User: How does a nanobody grip a surface that mixes greasy side chains with charged ones, which cost energy to pull out of water? The target is a DUF4878 domain-containing protein from Bacteriovoracales.

Target: MFFLKRLIILTLSFQALASASTSKDVALAYMNSLDMQNKEELRQYTSKELYEKLNKNNLLERYFKSRPKKKREYKVKITDSKVVKGFVLVRLTDEKGETQSLKLGKNKQGEYKVQEILHLD

Starting nanobody: QVQLVESGGGLVQAGGSLRLSCAASRSISSLNIIGWYRQAPGKQRELVADILNTGDTGYADSVKGRFTIARDNAKNTAYLQMNSLKPEDTAVYYCNAMRGGPLLRFLWGQGTQVTVSS

Here is the predicted structure of the unmutated complex.
């Protein structure tokens, strides 16, 4: 009884931690998905609407085809993060000083997803 | 920052030809994908053609065999040759480029109007 009760508490704590992944964690997973050229992983960290936009006209596949074959040539860091009414802006900076902002919001399950790439258009 | 400037749009009769140019303010060799999109009134912007830094090209079905995309790195310019134009090709044409690097970053031109009269 006591051991089983402690196990239940530990599993609930783990689920709560996993379901409360930060906007920064999601932004990093998004970047890793691009670096590893993994469309299915990318789909998991983006909103449905954004993923459909990115995958339209086979754009993701063509983007991956256009990149150098050595997949780990890029370094990207989170250099800023700001909570704005209803969402989070995360700034990414590459090793050449180029920047991009991601707009993240929560889905129905309270999980952050990348909803918009600022500078996409 | 790289800037893209389109030129070559205008009015042409059906069956005619136009050549669009997209001049980049810096070397286009750093641009992984250069493409042309178009948007007709009341429609969503759609891909027309693109060309990778590898030379691989892609075309929308509606323009295959009529349009040809090319890039000239020495002139920092991409071209869209449009032959056998149809009234349904009427749209604002936008040059677009995807920059090299890990970030999905797009650069857009201001657009150039193409009008094909019947």
């Amino acid at each position: 009884m006591f051991f089983l009760k402690r196990l239940i508490i530990l599993t609930l704590s783990f689920q709560a931690l996993a379901s409360a992944s930060t906007s920064k964690d999601v932004a990093l997973a998004y970047m890793n998905s691009l670096d590893m050229q993994n469309k299915e992983e990318l789909r998991q960290y983006t909103s449905k609407e954004l993923y459909e936009k990115l995958n339209k006209n086979n754009l993701l596949e063509r983007y991956f085809k256009s990149r150098p074959k050595k997949k780990r040539e890029y370094k990207v860091k989170i250099t800023d993060s700001k909570v704005v009414k209803g969402f989070v802006l995360v700034r990414l900076t590459d090793e050449k000083g180029e920047t991009q902002s991601l707009k993240l919001g929560k889905n129905k399950q309270g999980e952050y997803k990348v909803q918009e790439i600022l500078h996409l258009d | 920052q790289v800037q893209l400037v389109e030129s070559g749009g205008g009015l042409v009769q059906a069956g005619g030809s136009l050549r669009l140019s997209c001049a980049a303010s810096r070397s286009i060799s750093s641009l992984n994908i250069i493409g042309w999109y178009r948007q007709a009134p009341g429609k969503q912007r759609e891909l027309v053609a693109d060309i990778l830094n590898t030379g691989d090209t892609g075309y929308a079905d509606s323009v295959k065999g009529r349009f040809t995309i090319a890039r000239d790195n020495a002139k920092n310019t991409a071209y869209l040759q449009m032959n056998s134009l149809k009234p349904e090709d009427t749209a604002v044409y936008y040059c677009n480029a995807m920059r090299g690097g890990p970030l999905l970053r797009f650069l857009w031109g201001q657009g150039t109007q193409v009008t094909v009269s019947s």

Reply: It has to cover the greasy parts while offering partners to the charges it buries. Nothing here is measured in a lab: the structures and each mutation's effect are computed. Numbering runs sequentially along each chain, without an antibody scheme.

User: What does R105Q do in CDR3?

Reply: It is predicted to leave binding about the same, so the starting design remains the current lead. Glutamine gives up the salt bridge to target Glu98, but keeps the hydrogen bond to Thr99's backbone and touches Gln100. That charge pair seems dispensable.

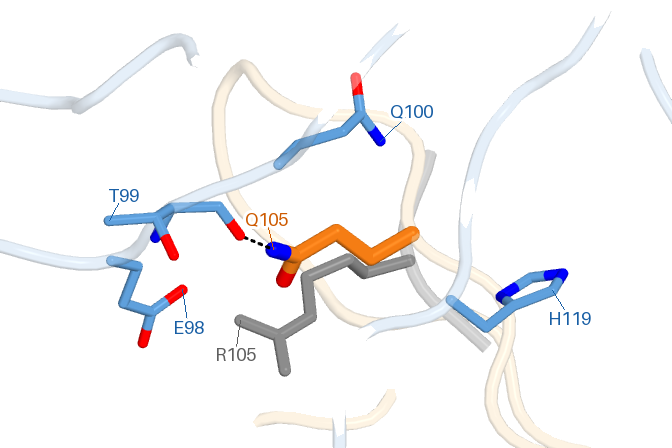
R105Q beside target Glu98, Thr99 and Gln100, with the old side chain gray, the new orange and target residues blue. Only one of the repeated predictions is pictured each time, with dashes for its possible hydrogen bonds; the text goes by what most predictions agree on, which may be fewer bonds.

User: And M98V, in the same loop?

Reply: This is expected to help, and becomes the current lead. Methionine touches target Leu59 and Tyr63, valine only Tyr63. Contacts alone don't explain the gain, though a compact, branched side chain may steady the loop.

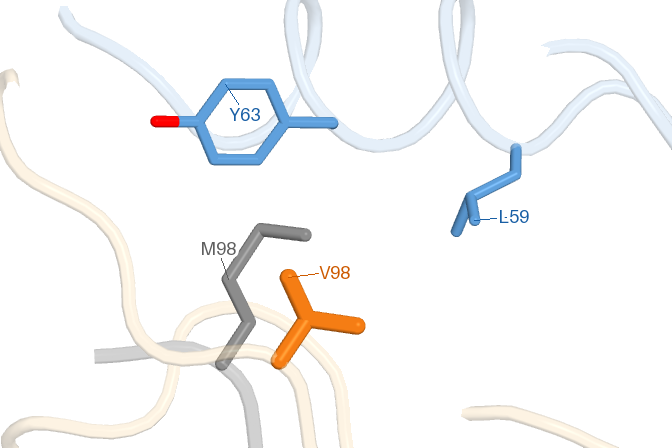
M98V with target Leu59 and Tyr63.

User: What about G100L, further along CDR3?

Reply: It is predicted to impair binding and is dropped. Glycine has no steady contact, while leucine reaches target Pro68. Perhaps accommodating that bulk costs more than the contact repays.

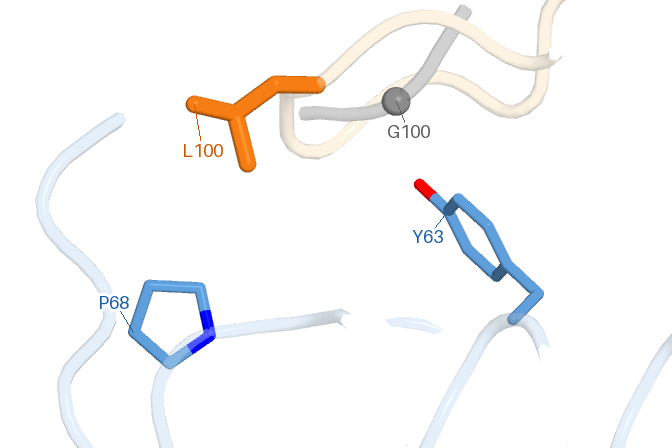
G100L with target Tyr63 and Pro68.

User: How does R105Q fare alongside the binder's Val98?

Reply: Again the predicted effect is neutral, and arginine stays. Here it rests against target His119, whereas glutamine hydrogen-bonds to Thr99's backbone, apparently an even trade.

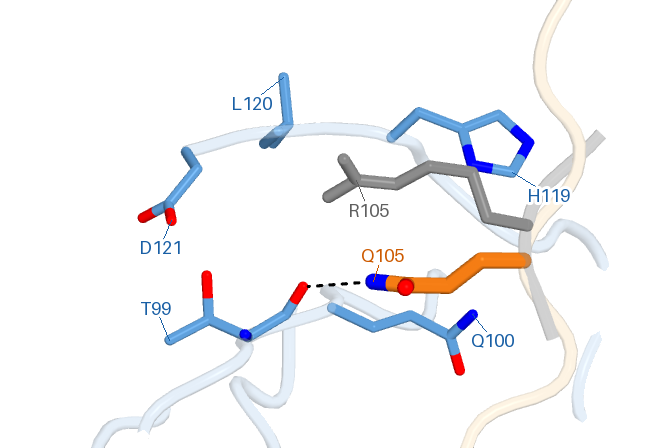
R105Q with target Thr99, Gln100 and His119.

User: Suppose I33L in CDR1 comes with L52W in CDR2?

Reply: Together they are predicted to improve binding, and both enter the current lead. Position 33 keeps target Arg62 but leaves Tyr63; position 52 keeps Lys65 but leaves Arg62. Tryptophan's broad ring may suit lysine's hydrocarbon stem. Framework Tyr37 gains hydrogen bonds to target Arg62 and Asn57's backbone, while those to Ser66 thin out. Neither mutation can be credited alone.

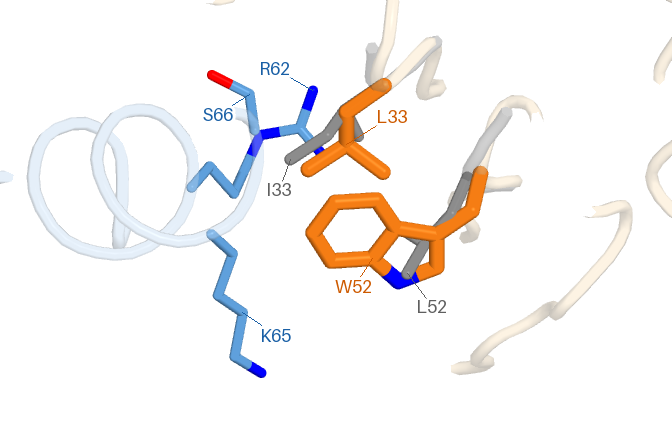
I33L and L52W near target Arg62, Lys65 and Ser66, with the old binder laid onto the new pose.

User: What happens with W52L plus P102R and L104G in CDR3?

Reply: They are expected to hurt badly and are discarded. No reliable pose emerges. In the current lead, Trp52 covers target Lys65, Pro102 lies against Tyr74 and Val76, and Leu104 nestles among Leu34, Leu54, Tyr63 and Leu120. Losing so much hydrophobic packing is a plausible cause, but the blame can't be divided.

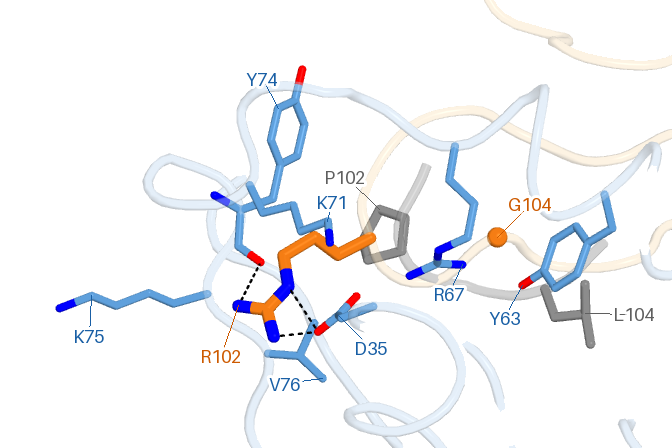
P102R and L104G amid target Asp35, Tyr63, Tyr74 and Val76.

User: And L104W by itself?

Reply: Predicted binding is impaired, so leucine stays. Tryptophan retains target Leu34, Tyr63 and the backbone hydrogen bond to Gln100, but loses Leu54 and Leu120. The pose shifts, pulling CDR1 off target Ser66 and Arg62. The ring is probably too large to sit as leucine does.

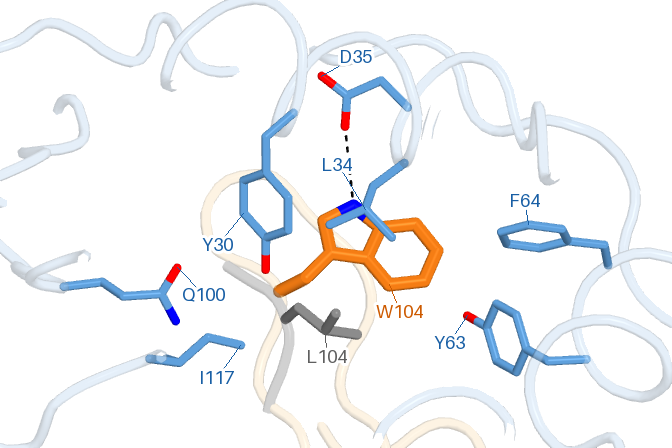
L104W with target Leu34, Tyr63 and Gln100.

User: How about G35E in CDR1 with N96D and F106W in CDR3?

Reply: This variant is predicted to impair binding severely and is set aside, with no dependable pose. Beforehand, Gly35 grazes target Arg62, Asn96 hydrogen-bonds to it, and Phe106 lies against Leu59 and Leu120. Acids might seem natural partners for arginine, but two more near the binder's Asp50 could repel each other. Tryptophan's bulk could also be responsible.

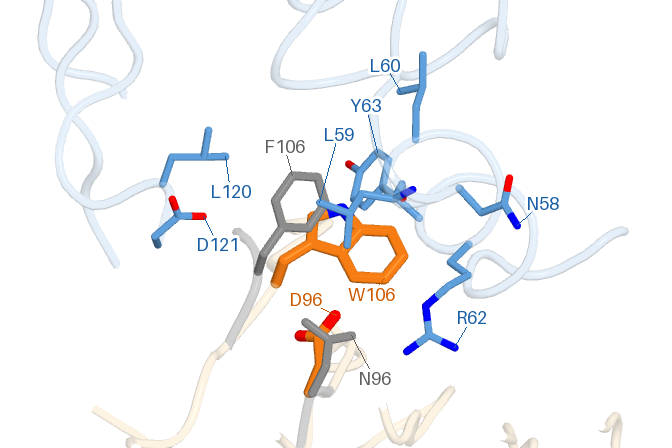
F106W and N96D near target Leu59, Arg62 and Leu120, with the variant laid onto the earlier pose.

User: What does R105L do?

Reply: Expect it to hurt greatly; the current lead stands. Leucine touches target His119 but cannot replace arginine's hydrogen bond to Thr99's backbone, and binder contacts with Ser66 and Asn57 also suffer. Since glutamine is tolerated, polarity seems to matter more here than charge.

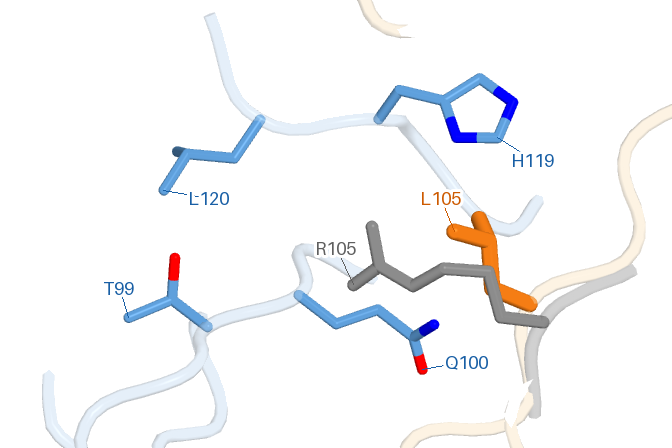
R105L with target Thr99 and His119.

User: And exchanging residue types in CDR3, with L103F and F106L?

Reply: The pair is expected to hurt and isn't kept. Phe103 adds target Met31 and Thr93 to leucine's contacts, while Leu106 keeps Leu59 and Leu120 and adds Asp121. However, binder Asn32 and Tyr37 lose backbone hydrogen bonds to target Ser66 and Asn57. Extra local contact may come at the expense of the overall fit.

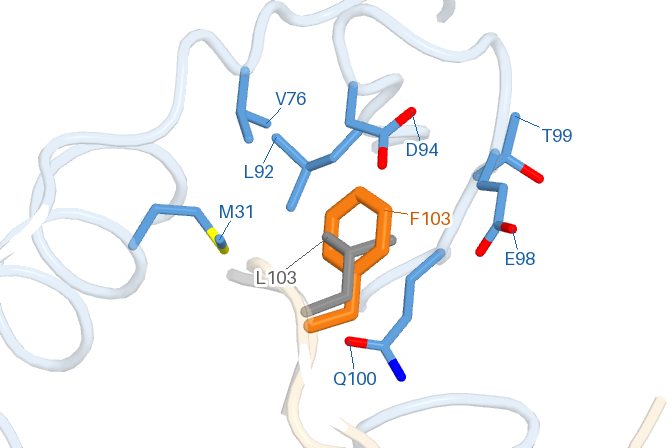
L103F with target Met31, Val76, Leu92 and Gln100.

User: What if L103I, L104G and F106V come together?

Reply: A steep loss of binding is predicted, so none carries forward. The model finds no convincing pose. The original side chains cover target Val76 and Leu92, the pocket by Tyr63, and Leu59, respectively. Reshaping one and shrinking two probably dismantles CDR3's hydrophobic grip.

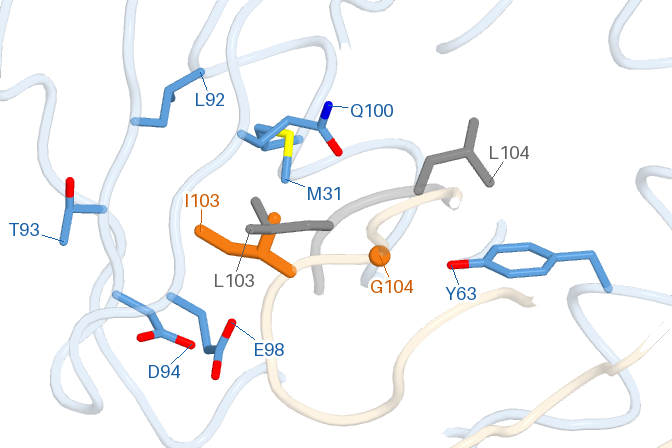
L103I and L104G with target Met31, Tyr63 and Leu92.

User: What about N32K in CDR1 with G100P and G101P in CDR3?

Reply: The trio is predicted to improve binding and joins the current lead. Lys32 still touches target Ser66, without asparagine's hydrogen bond. Pro100 has no steady contact, while Pro101 exchanges glycine's backbone hydrogen bond to target Tyr63 for packing against Arg67 and Tyr74. Binder Arg105 and Trp108 also gain polar links to target Glu98 and Asp121. Prolines may stiffen the loop in a useful shape, though no mutation is isolated.

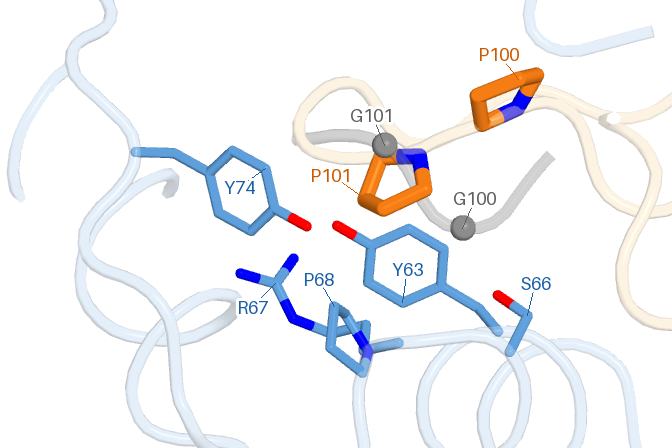
G100P and G101P with target Tyr63, Arg67 and Tyr74.

User: How does L104V do?

Reply: It is expected to hurt considerably, and leucine remains. Valine keeps target Leu34 and Tyr63 but loses Leu54 and Leu120, and its backbone hydrogen bond moves from Gln100 to Asp35. The pose shifts, loosening contacts around target Arg62. With tryptophan also unfavorable, this pocket appears selective for leucine's length and shape.

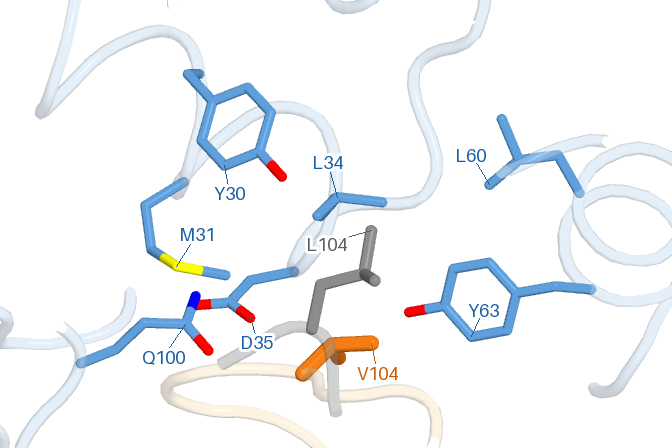
L104V with target Leu34, Asp35, Tyr63 and Gln100.

User: And D50Y and W52L in CDR2, with P102D?

Reply: These are predicted to impair binding sharply and are left behind. No trustworthy pose remains. They remove Asp50's salt bridge to target Arg62, Trp52's ring over Lys65, and Pro102's packing against Tyr74, Val76 and Asp94. The new aspartate might also repel target Asp94, but the causes can't be separated.

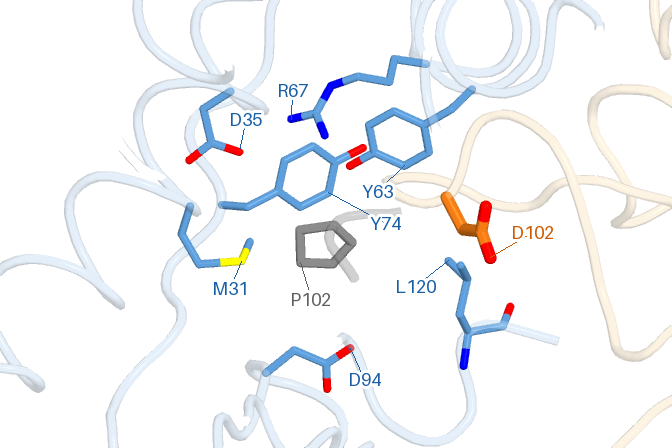
P102D near target Tyr63, Tyr74 and Asp94, with the variant laid onto the earlier pose.

User: What does G58E do in CDR2?

Reply: It is expected to help, making this variant the current lead. Glycine has no consistent contact, whereas glutamate forms a salt bridge with target Lys65. That probably complements the binder's Trp52, giving the lysine both a nonpolar surface and an opposite charge.

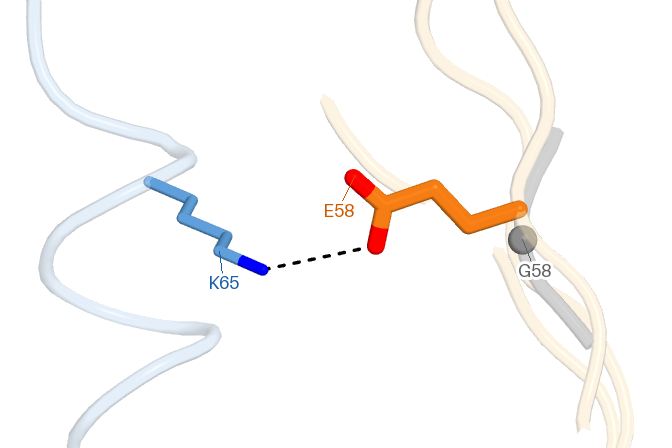
G58E with target Lys65.

User: And D50N?

Reply: The prediction is impaired binding, so aspartate stays. Asparagine still hydrogen-bonds to target Arg62, but the salt bridge disappears and nearby contacts rearrange. Because the two side chains are similar in size, the charge is probably what counts.

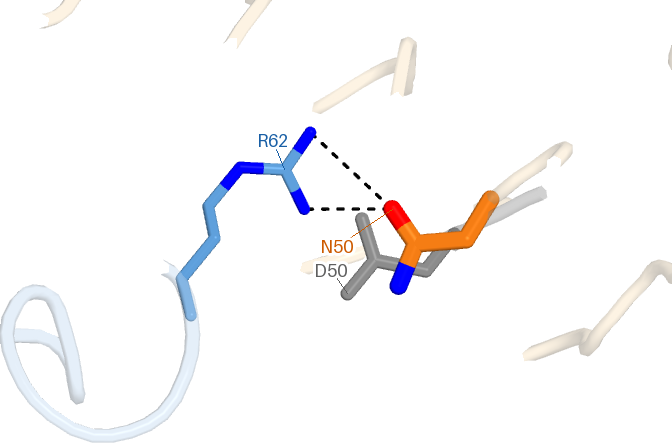
D50N with target Arg62.

User: Which design comes out best, and what does this target want?

Reply: The best carries N32K, I33L, L52W, G58E, M98V, G100P and G101P. It is predicted to bind far better than the start, with a confidently modelled interface.

Final nanobody: QVQLVESGGGLVQAGGSLRLSCAASRSISSLKLIGWYRQAPGKQRELVADIWNTGDTEYADSVKGRFTIARDNAKNTAYLQMNSLKPEDTAVYYCNAVRPPPLLRFLWGQGTQVTVSS

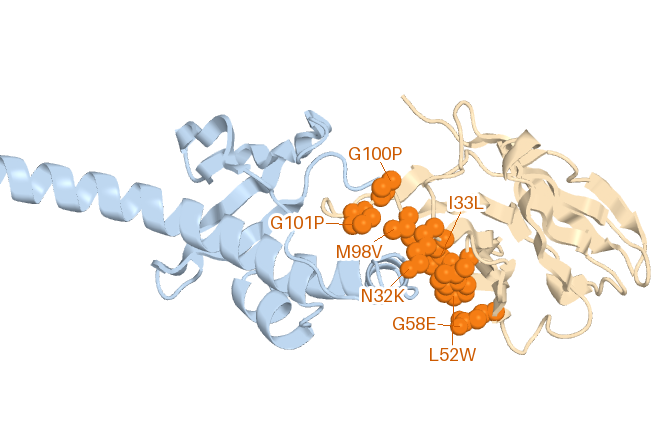
The final complex, target pale blue and binder pale orange, with side chains that differ from the start as orange spheres.

The predictions favor a closely fitted hydrophobic CDR3. Its clearest requirement is Leu104, among target Leu34, Leu54, Tyr63 and Leu120. Around it, they support keeping Pro102 against target Tyr74 and Val76, Leu103 against Leu92, and Phe106 against Leu59 and Leu120, although those three are only changed in combinations. Position 98 prefers valine to methionine, and 105 suits a long polar side chain.

They also favor acids placed opposite the target's basic helix residues: Asp50 for Arg62 and Glu58 for Lys65. Leu33 with Trp52, and Lys32 with the two new prolines, are supported as sets. The predictions argue against resizing Leu104, neutralizing Asp50, putting leucine at 100 or 105, or replacing several of CDR3's hydrophobic residues at once.